# Antibody mutations against the BRCT domain of replication factor C subunit 1

The surface covered by the binder consisted of a lysine-rich loop, one face of a helix, the short loop after it and the edge of a strand. It belonged to the BRCT domain of replication factor C subunit 1 from Drosophila melanogaster, and the binder was an antibody Fv.

Target sequence: GSPDCLSGLTFVVTGVLESMEREEAESVIKEYGGKVMTVVGKKLKYLVVGEEAGPKKLAVAEELNIPILSEDGLFDLIREKSGIAKQVKEE

Starting design: VH: QVQLVQSGAEVKKPGASVKVSCKASGYTSTDYEMEWVRQAPRQGLEWMGEIRFDIGVTRLNQKFKDRVTMTRDTSTSTVYMELSSLRSEDTAVYYCARNELFSSDIYWGQGTLVTVSS VL: DIVMTQTPLSLSVTPGQPASISCRSSQSLDDWEVALHLYWYLHKPGQPPQLLIYEASNRASGVPDRFSGSGSGTDFTLKISRVEAEDVGVYYCMQEGVKQDTFGGGTKVEIK

Structure prediction before any mutation:
């Protein structure tokens, strides 16, 4: 179901988000089954980036080809993962 | 239960190349990195590099960058490590290791002895 | 690149006694923006390496609780509270960095 739609995915949140605190975004990720990490490394699936994100984290993500999401991008991902599950069920 | 089976032992002359394969079975996920580690006789472990299986991006030890190529074949779940311009000091057992992206699990191949002698 | 220095080069241990292995990195592994991860492996003759400890202090699946890892910054330690015969082999620390992974030189543990 949609509470586990981020299961198996790992995230780091960096910078200042537009509509919520970092801790709030981390809680949302965990609520949907995702895993929040504290550092950027090769096991990271997504980097969620707000304003003034750490320049080292951005550079490492680019070098490791880690996808970068905005705050809106995170919610779009959640909707996609939830919508994909519902769409498969309806077919 | 992931199993990694490597290609068999090789004997090569200096200046030649060797290509070692590592085939994964028993698990269909592509969310892993395949690492290559070697050990020369009476030496320690040495990291050679890695390839991220899903996108094919590599990270190579600078010591070997000019001589090592890592590739993968998604249709056969196989990763390859090719080492060129072989020297006698390249004699070693070469290991592949599957490092899972979403857990702490790591699975090792059985090792491949490559002997470089004239 | 990061150099990993292990001490001692070898240990000879009476069965049932503790053992301690030190690993020092040439630069801090505590970069909270970037993952510089510390791992411990055991390599027994004729077998592939075996992961013991990941992220400095977490035991890998199936590893007995007599193994523990600790440390931060540049100094890391692997402890075996009571050495057993099956613990014989060469122990390696390894740092997992952005550009390169690096093994320490190894510490041979044997029973006297």
């Amino acid at each position: 179901g949609s509470p586990d739609c981020l299961s198996g995915l790992t995230f780091v949140v960096t910078g200042v988000l537009e509509s919520m605190e970092r801790e709030e975004a981390e809680s949302v990720i965990k609520e949907y089954g995702g895993k929040v990490m504290t550092v950027v490394g090769k096991k990271l699936k997504y980097l969620v980036v707000g304003e003034e994100a750490g320049p080292k984290k951005l550079a490492v993500a680019e070098e490791l080809n880690i996808p970068i999401l905005s705050e809106d991008g995170l919610f779009d991902l959640i909707r996609e993962k939830s919508g994909i599950a519902k769409q498969v069920k309806e077919e | 239960q992931v199993q990694l089976v490597q290609s068999g032992a090789e004997v090569k002359k200096p200046g030649a190349s060797v290509k070692v394969s590592c085939k994964a079975s028993g698990y269909t996920s592509t969310d892993y990195e395949m690492e290559w580690v070697r050990q020369a006789p009476r030496q320690g472990l040495e990291w050679m590099g890695e390839i991220r299986f899903d996108i094919g991006v590599t990270r190579l030890n600078q010591k070997f960058k000019d001589r090592v190529t890592m590739t993968r074949d998604t249709s056969t779940s196989t990763v390859y490590m090719e080492l060129s311009s072989l020297r006698s000091e390249d004699t070693a057992v070469y290991y592949c290791a599957r490092n899972e992206l979403f857990s702490s699990d790591i699975y090792w191949g059985q090792g491949t002895l490559v002997t470089v002698s004239s | 690149d990061i150099v990993m220095t292990q001490t001692p080069l070898s240990l000879s241990v009476t069965p049932g006694q503790p053992a301690s292995i030190s690993c020092r990195s040439s630069q801090s592994l505590d970069d909270w923006e970037v993952a510089l991860h510390l791992y411990w492996y055991l390599h027994k003759p004729g077998q592939p390496p075996q992961l013991l400890i990941y992220e400095a202090s977490n035991r890998a699946s199936g590893v007995p609780d007599r193994f523990s890892g600790s440390g931060s910054g540049t100094d890391f330690t692997l402890k075996i509270s009571r050495v057993e015969a099956e613990d014989v082999g060469v122990y390696y620390c390894m740092q997992e960095g952005v550009k390169q992974d690096t093994f320490g030189g190894g510490t041979k543990v044997e029973i006297k």

Every structure and outcome described here came from computation, and none from measurement. Binder residues carry HC for the heavy chain or LC for the light chain, and numbering runs sequentially along each chain. Each step mutated the current lead, meaning the best design up to that point.

## 1. HC R52L + LC E96K

HC Arg52 in CDR-H2 became leucine, and LC Glu96 in CDR-L3 became lysine. The starting design could not be placed reliably on the target, so their contacts were unknown. Under these mutations, predicted affinity went down. The variant's placement was also uncertain, and neither mutation could be singled out.

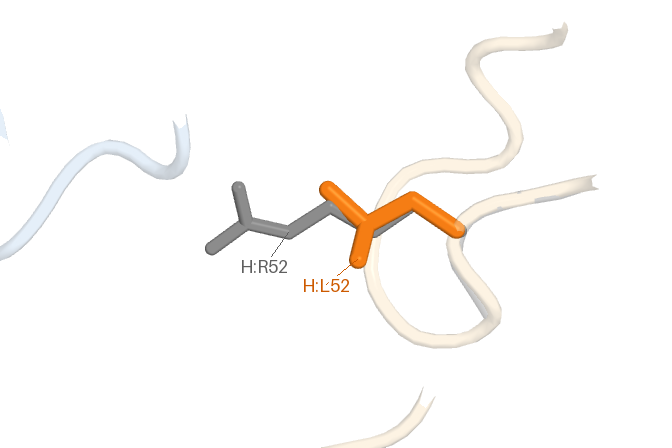
HC R52L, with the old binder laid onto the new pose, the old side chain in gray and the new in orange; target residues, blue in these close-ups, were too distant to draw here. Throughout, dashed lines are the polar contacts of just the one model drawn; some don't hold up in repeat predictions, and the text doesn't count them.

## 2. LC V34S

LC Val34 in CDR-L1, with no known partner, became serine. The variant was predicted to underperform the current lead. No dependable pose emerged, so the loss of a useful nonpolar surface was only a possible explanation.

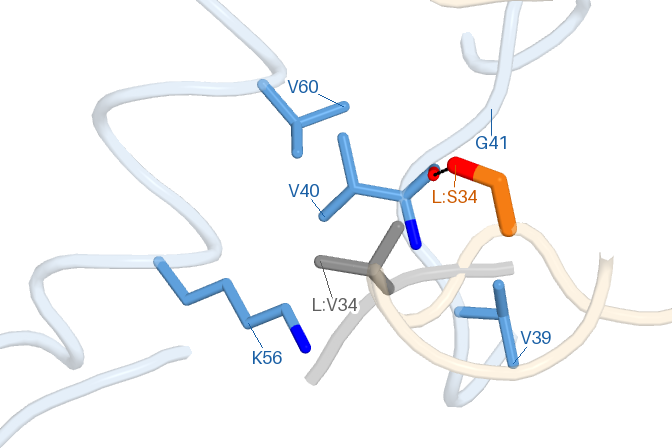
LC V34S with target Val39, Val40, Gly41, Lys56 and Val60.

## 3. LC E33Y + LC V98Y

Tyrosine replaced LC Glu33 in CDR-L1 and LC Val98 in CDR-L3, whose contacts were unresolved. Given these mutations, the binder was expected to bind about as before. The aromatic rings did not settle the pose, and neither was kept.

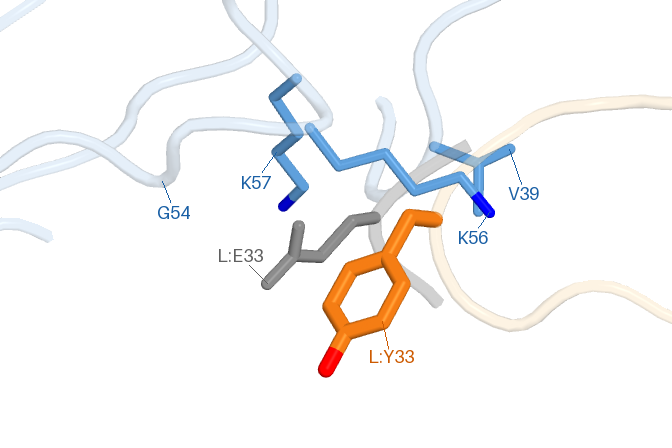
LC E33Y with target Val39, Gly54, Lys56 and Lys57.

## 4. HC R52E + HC E100L

This step reversed the charge of HC Arg52 and removed that of HC Glu100 in CDR-H3, neither of which had defined contacts. Modelled binding worsened. The complex remained too uncertain to explain why, and the starting design stayed the current lead.

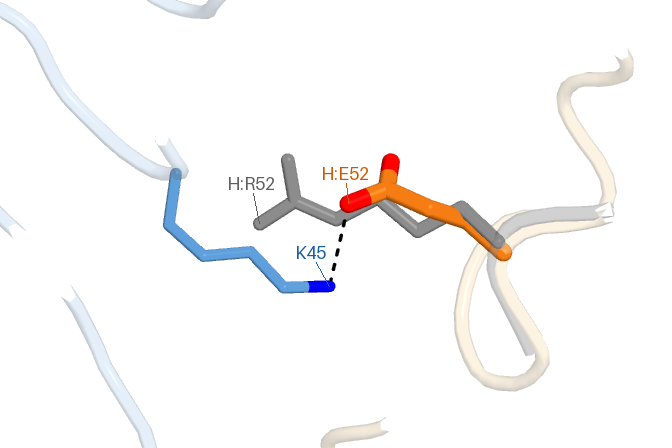
HC R52E with target Lys45, the old binder laid onto the new pose.

## 5. HC E35A + HC V57A

Alanine replaced HC Glu35 in CDR-H1 and HC Val57 in CDR-H2, again residues without known partners. In brief, the prediction was far better, and this variant became the current lead.

The binder now had a well-defined pose. HC Ala57 rested against target Asn65, while HC Ala35 made no consistent contact with the target. A smaller residue at HC 57 may have allowed a closer approach, and removing HC Glu35 may have relieved a poorly accommodated charge within the binder. Their separate contributions were unknown.

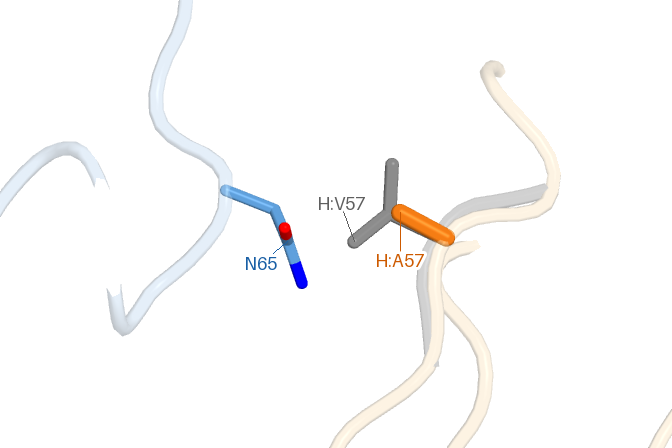
HC V57A with target Asn65, the old binder laid onto the new pose.

## 6. HC A57Q

HC Ala57, which lay against target Asn65, became glutamine. Under this mutation, predicted affinity fell sharply. The binder no longer had a reliable pose, suggesting that the space beside target Asn65 accepted a methyl group more readily than a long polar side chain.

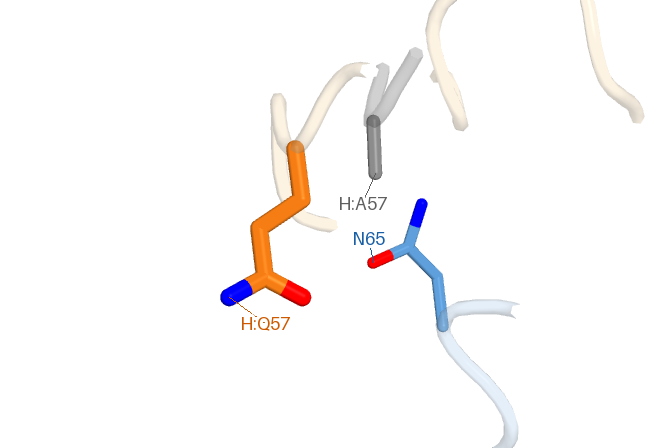
HC A57Q with target Asn65.

## 7. HC D31Q + HC R59V

HC Asp31 in CDR-H1, which formed a salt bridge with target Lys45, became glutamine. HC Arg59 in CDR-H2, which lay against target Leu64 and the like-charged Lys42, became valine. The variant was predicted to underperform the current lead by a wide margin. Its placement became uncertain, and losing the salt bridge, the arginine's packing or both could have been responsible.

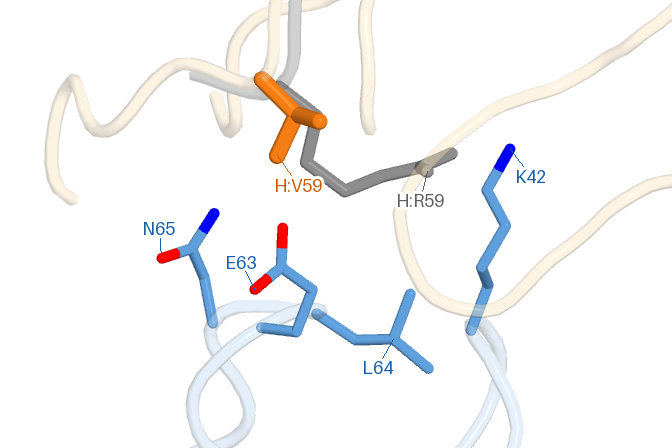
HC R59V with target Lys42, Glu63, Leu64 and Asn65, the variant laid onto the earlier design's pose.

## 8. LC G97R

LC Gly97 in CDR-L3, which grazed target Lys42 and Leu64, became arginine. Given this mutation, the binder was expected to bind far worse. No trustworthy pose remained. A bulky cation may have crowded the loop or repelled target Lys42, or the loop may have needed glycine's backbone freedom.

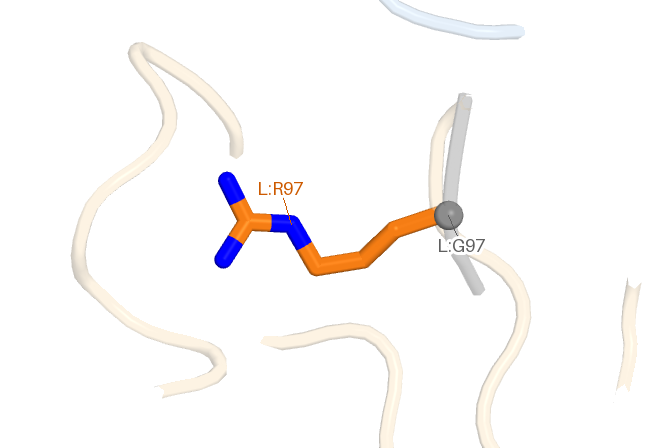
LC G97R, with no target residue near enough to draw.

## 9. LC W32P

LC Trp32 in CDR-L1, which only brushed target Val39, became proline. Modelled binding improved, and the mutation joined the current lead.

LC Pro32 made only glancing contact with target Thr38 and Val39, so contacts did not explain the gain. Proline restricts the backbone and may have steadied the neighbouring LC Glu33, whose main chain hydrogen-bonded to that of target Val40.

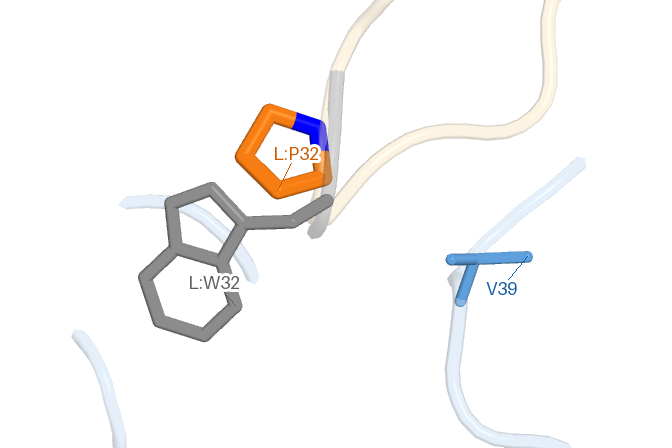
LC W32P with target Val39.

## 10. HC R59V

HC Arg59, lying against target Leu64 and near Lys42, became valine, this time alone. The prediction, in short, was far worse.

HC Val59 only skimmed target Glu63 and Asn65. New contacts from LC Val34 to target Lys56 and from LC Val98 to target Leu64 did not compensate. Arginine's reach to target Leu64 apparently outweighed any repulsion from Lys42, and its loss may have been enough to explain step 7.

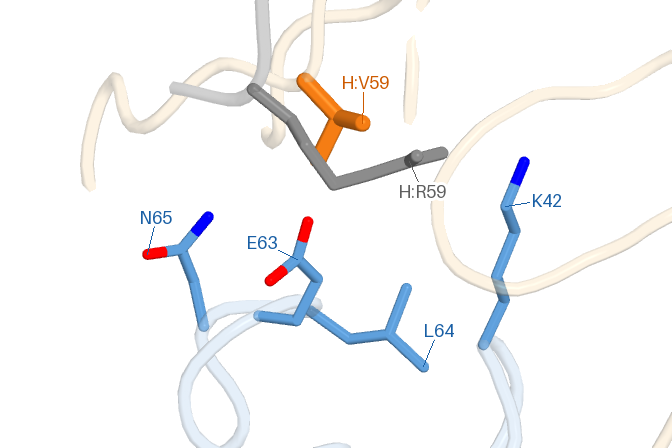
HC R59V with target Lys42, Glu63, Leu64 and Asn65.

## 11. HC R59E + LC V98W

Glutamate replaced HC Arg59, beside target Leu64 and Lys42, and tryptophan replaced LC Val98, which touched target Val60 and Glu63. Under this pair, predicted affinity went down.

HC Glu59 sat near target Glu63, exchanging one like-charge pairing for another, while LC Trp98 kept valine's partners. LC Val34 gained contact with target Lys56, but HC Ala57 and HC Thr58 lost target Asn65, and LC Glu96 lost target Lys42. Either repulsion or added bulk could have shifted the binder.

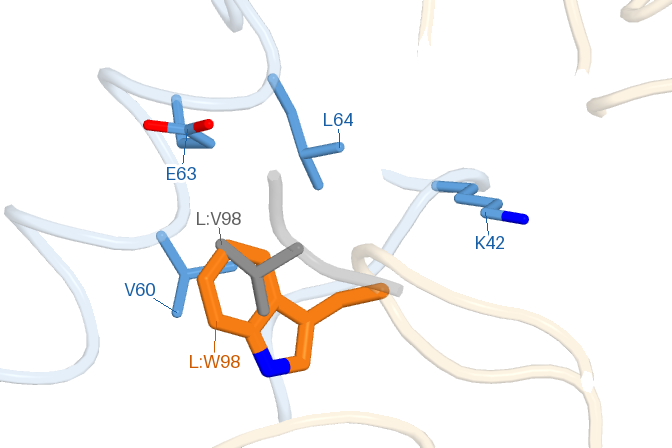
LC V98W with target Lys42, Val60, Glu63 and Leu64.

## 12. LC E33Q

LC Glu33, which shared a backbone hydrogen bond with target Val40 and lay against Lys56 and Lys57, became glutamine. The variant was predicted to perform like the current lead and was not kept. LC Gln33 preserved those contacts, although HC Glu33 lost its packing against target Lys42. The charge at LC 33 seemed dispensable, as would suit a bond made through the backbone.

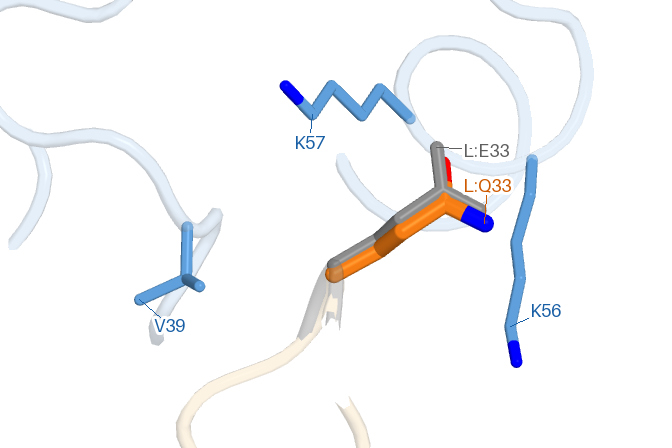
LC E33Q with target Val39, Lys56 and Lys57.

## 13. LC K99W

LC Lys99 in CDR-L3, which just reached target Glu63, became tryptophan. Given this mutation, the binder was expected to bind worse.

LC Trp99 pressed against target Glu63, while LC Val34 gained target Lys56 and LC Val98 gained target Leu64. The added contact did not help, perhaps because a large ring suited the acidic neighbour less than a flexible cation did.

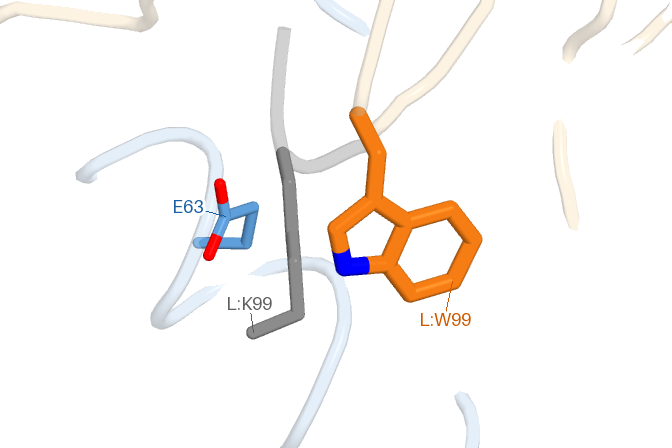
LC K99W with target Glu63.

## 14. HC F102E

HC Phe102 in CDR-H3, which rested on target Leu9 and Lys45, became glutamate. Modelled binding held, and the current lead was unchanged. HC Glu102 formed a salt bridge with target Lys45, which plausibly offset the lost packing. Lysine offers both a hydrocarbon stem and a charged tip, so quite different partners can suit it.

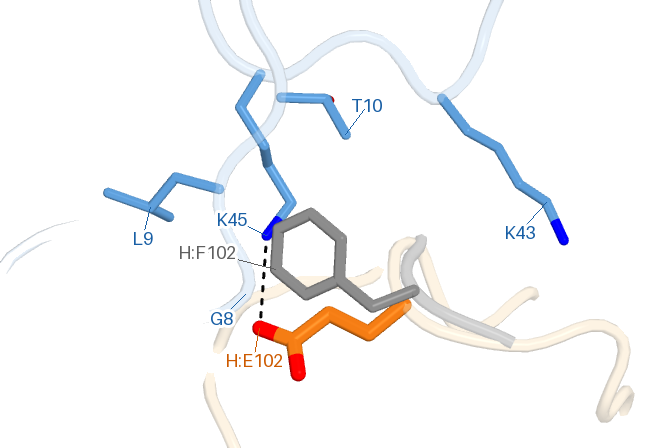
HC F102E with target Gly8, Leu9, Thr10, Lys43 and Lys45.

## 15. HC E33D

HC Glu33 in CDR-H1, which lay along target Lys42 and formed a salt bridge with it, became aspartate. In a word, the prediction was neutral, and the mutation was not kept.

The shorter HC Asp33 scarcely reached target Lys42, and HC Arg52 no longer sat close to target Lys45. Either the salt bridge was worth little overall, or reduced repulsion balanced its loss.

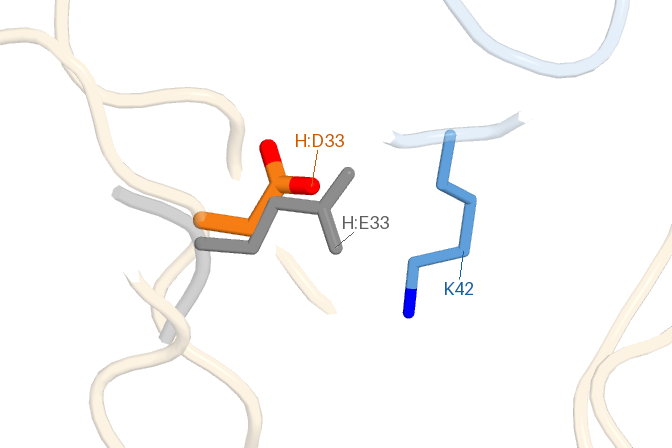
HC E33D with target Lys42.

## 16. HC E33L

HC Glu33, still paired with target Lys42, became leucine. Under this mutation, predicted affinity went up, and the variant became the current lead.

HC Leu33 packed against target Lys42 without a salt bridge. HC Arg52 again lost its proximity to target Lys45, and HC Ile55 lost contact with target Asn65. Since aspartate had eased the same repulsion without a gain, leucine's advantage probably lay in covering the lysine's stem while other acidic residues met its charge.

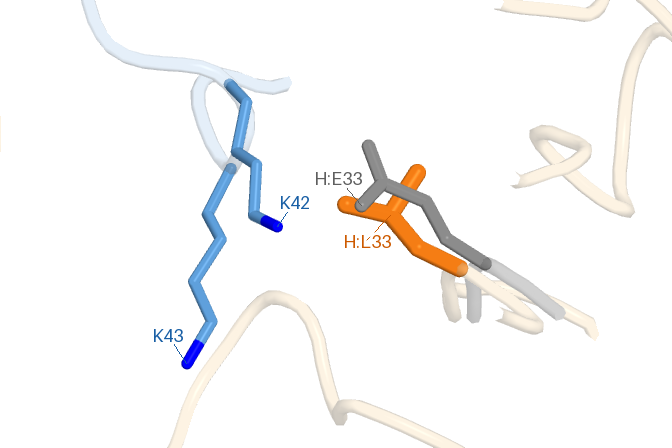
HC E33L with target Lys42 and Lys43.

## 17. HC R59N

HC Arg59, against target Leu64 and near Lys42, became asparagine. The variant was predicted to underperform the current lead.

HC Asn59 only grazed target Leu64. HC Arg52 lost its hydrogen bond to the backbone of target Lys42 and approached Lys45, and both it and HC Thr58 lost target Asn65. New packing of HC Glu50 on target Lys42 and HC Ile55 on target Asn65 did not make up the difference. As with valine and glutamate, the shorter side chain seemed unable to replace arginine's hold on target Leu64.

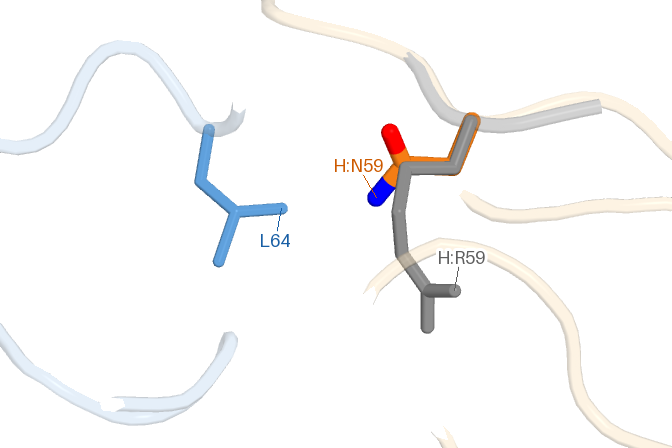
HC R59N with target Leu64, the old binder laid onto the new pose.

## 18. LC K99R

LC Lys99, in faint contact with target Glu63, became arginine. Given this mutation, the binder was expected to bind much the same, and the current lead stood. LC Arg99 touched target Glu63 just as lightly, consistent with either flexible cation serving here.

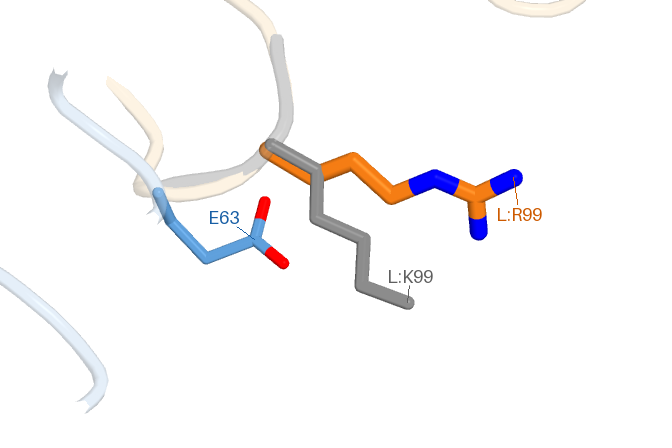
LC K99R with target Glu63.

## The best design and what the predictions favored

The best design came from step 16 and carried HC E33L + HC E35A + HC V57A + LC W32P. It was predicted to bind far better than the starting design, with a confidently modelled interface.

Final design: VH: QVQLVQSGAEVKKPGASVKVSCKASGYTSTDYLMAWVRQAPRQGLEWMGEIRFDIGATRLNQKFKDRVTMTRDTSTSTVYMELSSLRSEDTAVYYCARNELFSSDIYWGQGTLVTVSS VL: DIVMTQTPLSLSVTPGQPASISCRSSQSLDDPEVALHLYWYLHKPGQPPQLLIYEASNRASGVPDRFSGSGSGTDFTLKISRVEAEDVGVYYCMQEGVKQDTFGGGTKVEIK

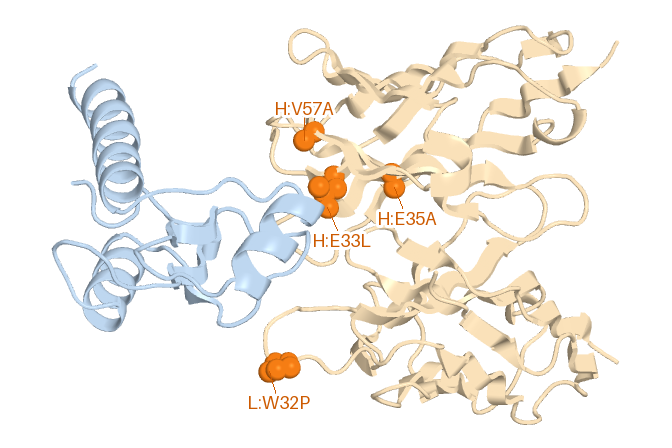
The whole final complex, with the target in pale blue, the binder in pale orange and side chains differing from the start as orange spheres.

The predictions favored a binder that met the target's lysines with both charge and packing. Target Lys42 formed salt bridges with HC Glu50 and LC Asp101, while HC Leu33 and LC Glu96 lay against it. Target Lys45 paired with HC Asp31 and HC Asp54, and target Lys56 with LC Asp31. CDR-H3 held target Lys43 through hydrogen bonds and HC Leu101. The target's backbone was engaged too, at Val40 by the main chain of LC Glu33 and LC Ala35, and at Lys42 and Leu44 by HC Arg52. LC Val34 and LC Val98 covered target Val60. Many of these contacts were never tested individually.

Among the positions varied, the predictions favored nonpolar leucine at HC 33, small alanine at HC 57, long arginine at HC 59, proline at LC 32, valine over serine at LC 34 and glycine at LC 97. Alanine at HC 35 was supported only as part of a pair. HC 102 accepted phenylalanine or glutamate, LC 33 glutamate or glutamine, and LC 99 lysine or arginine. The changes to avoid, by these predictions, were shortening HC Arg59, putting long side chains at HC 57 or LC 97, and placing a bulky aromatic at LC 99.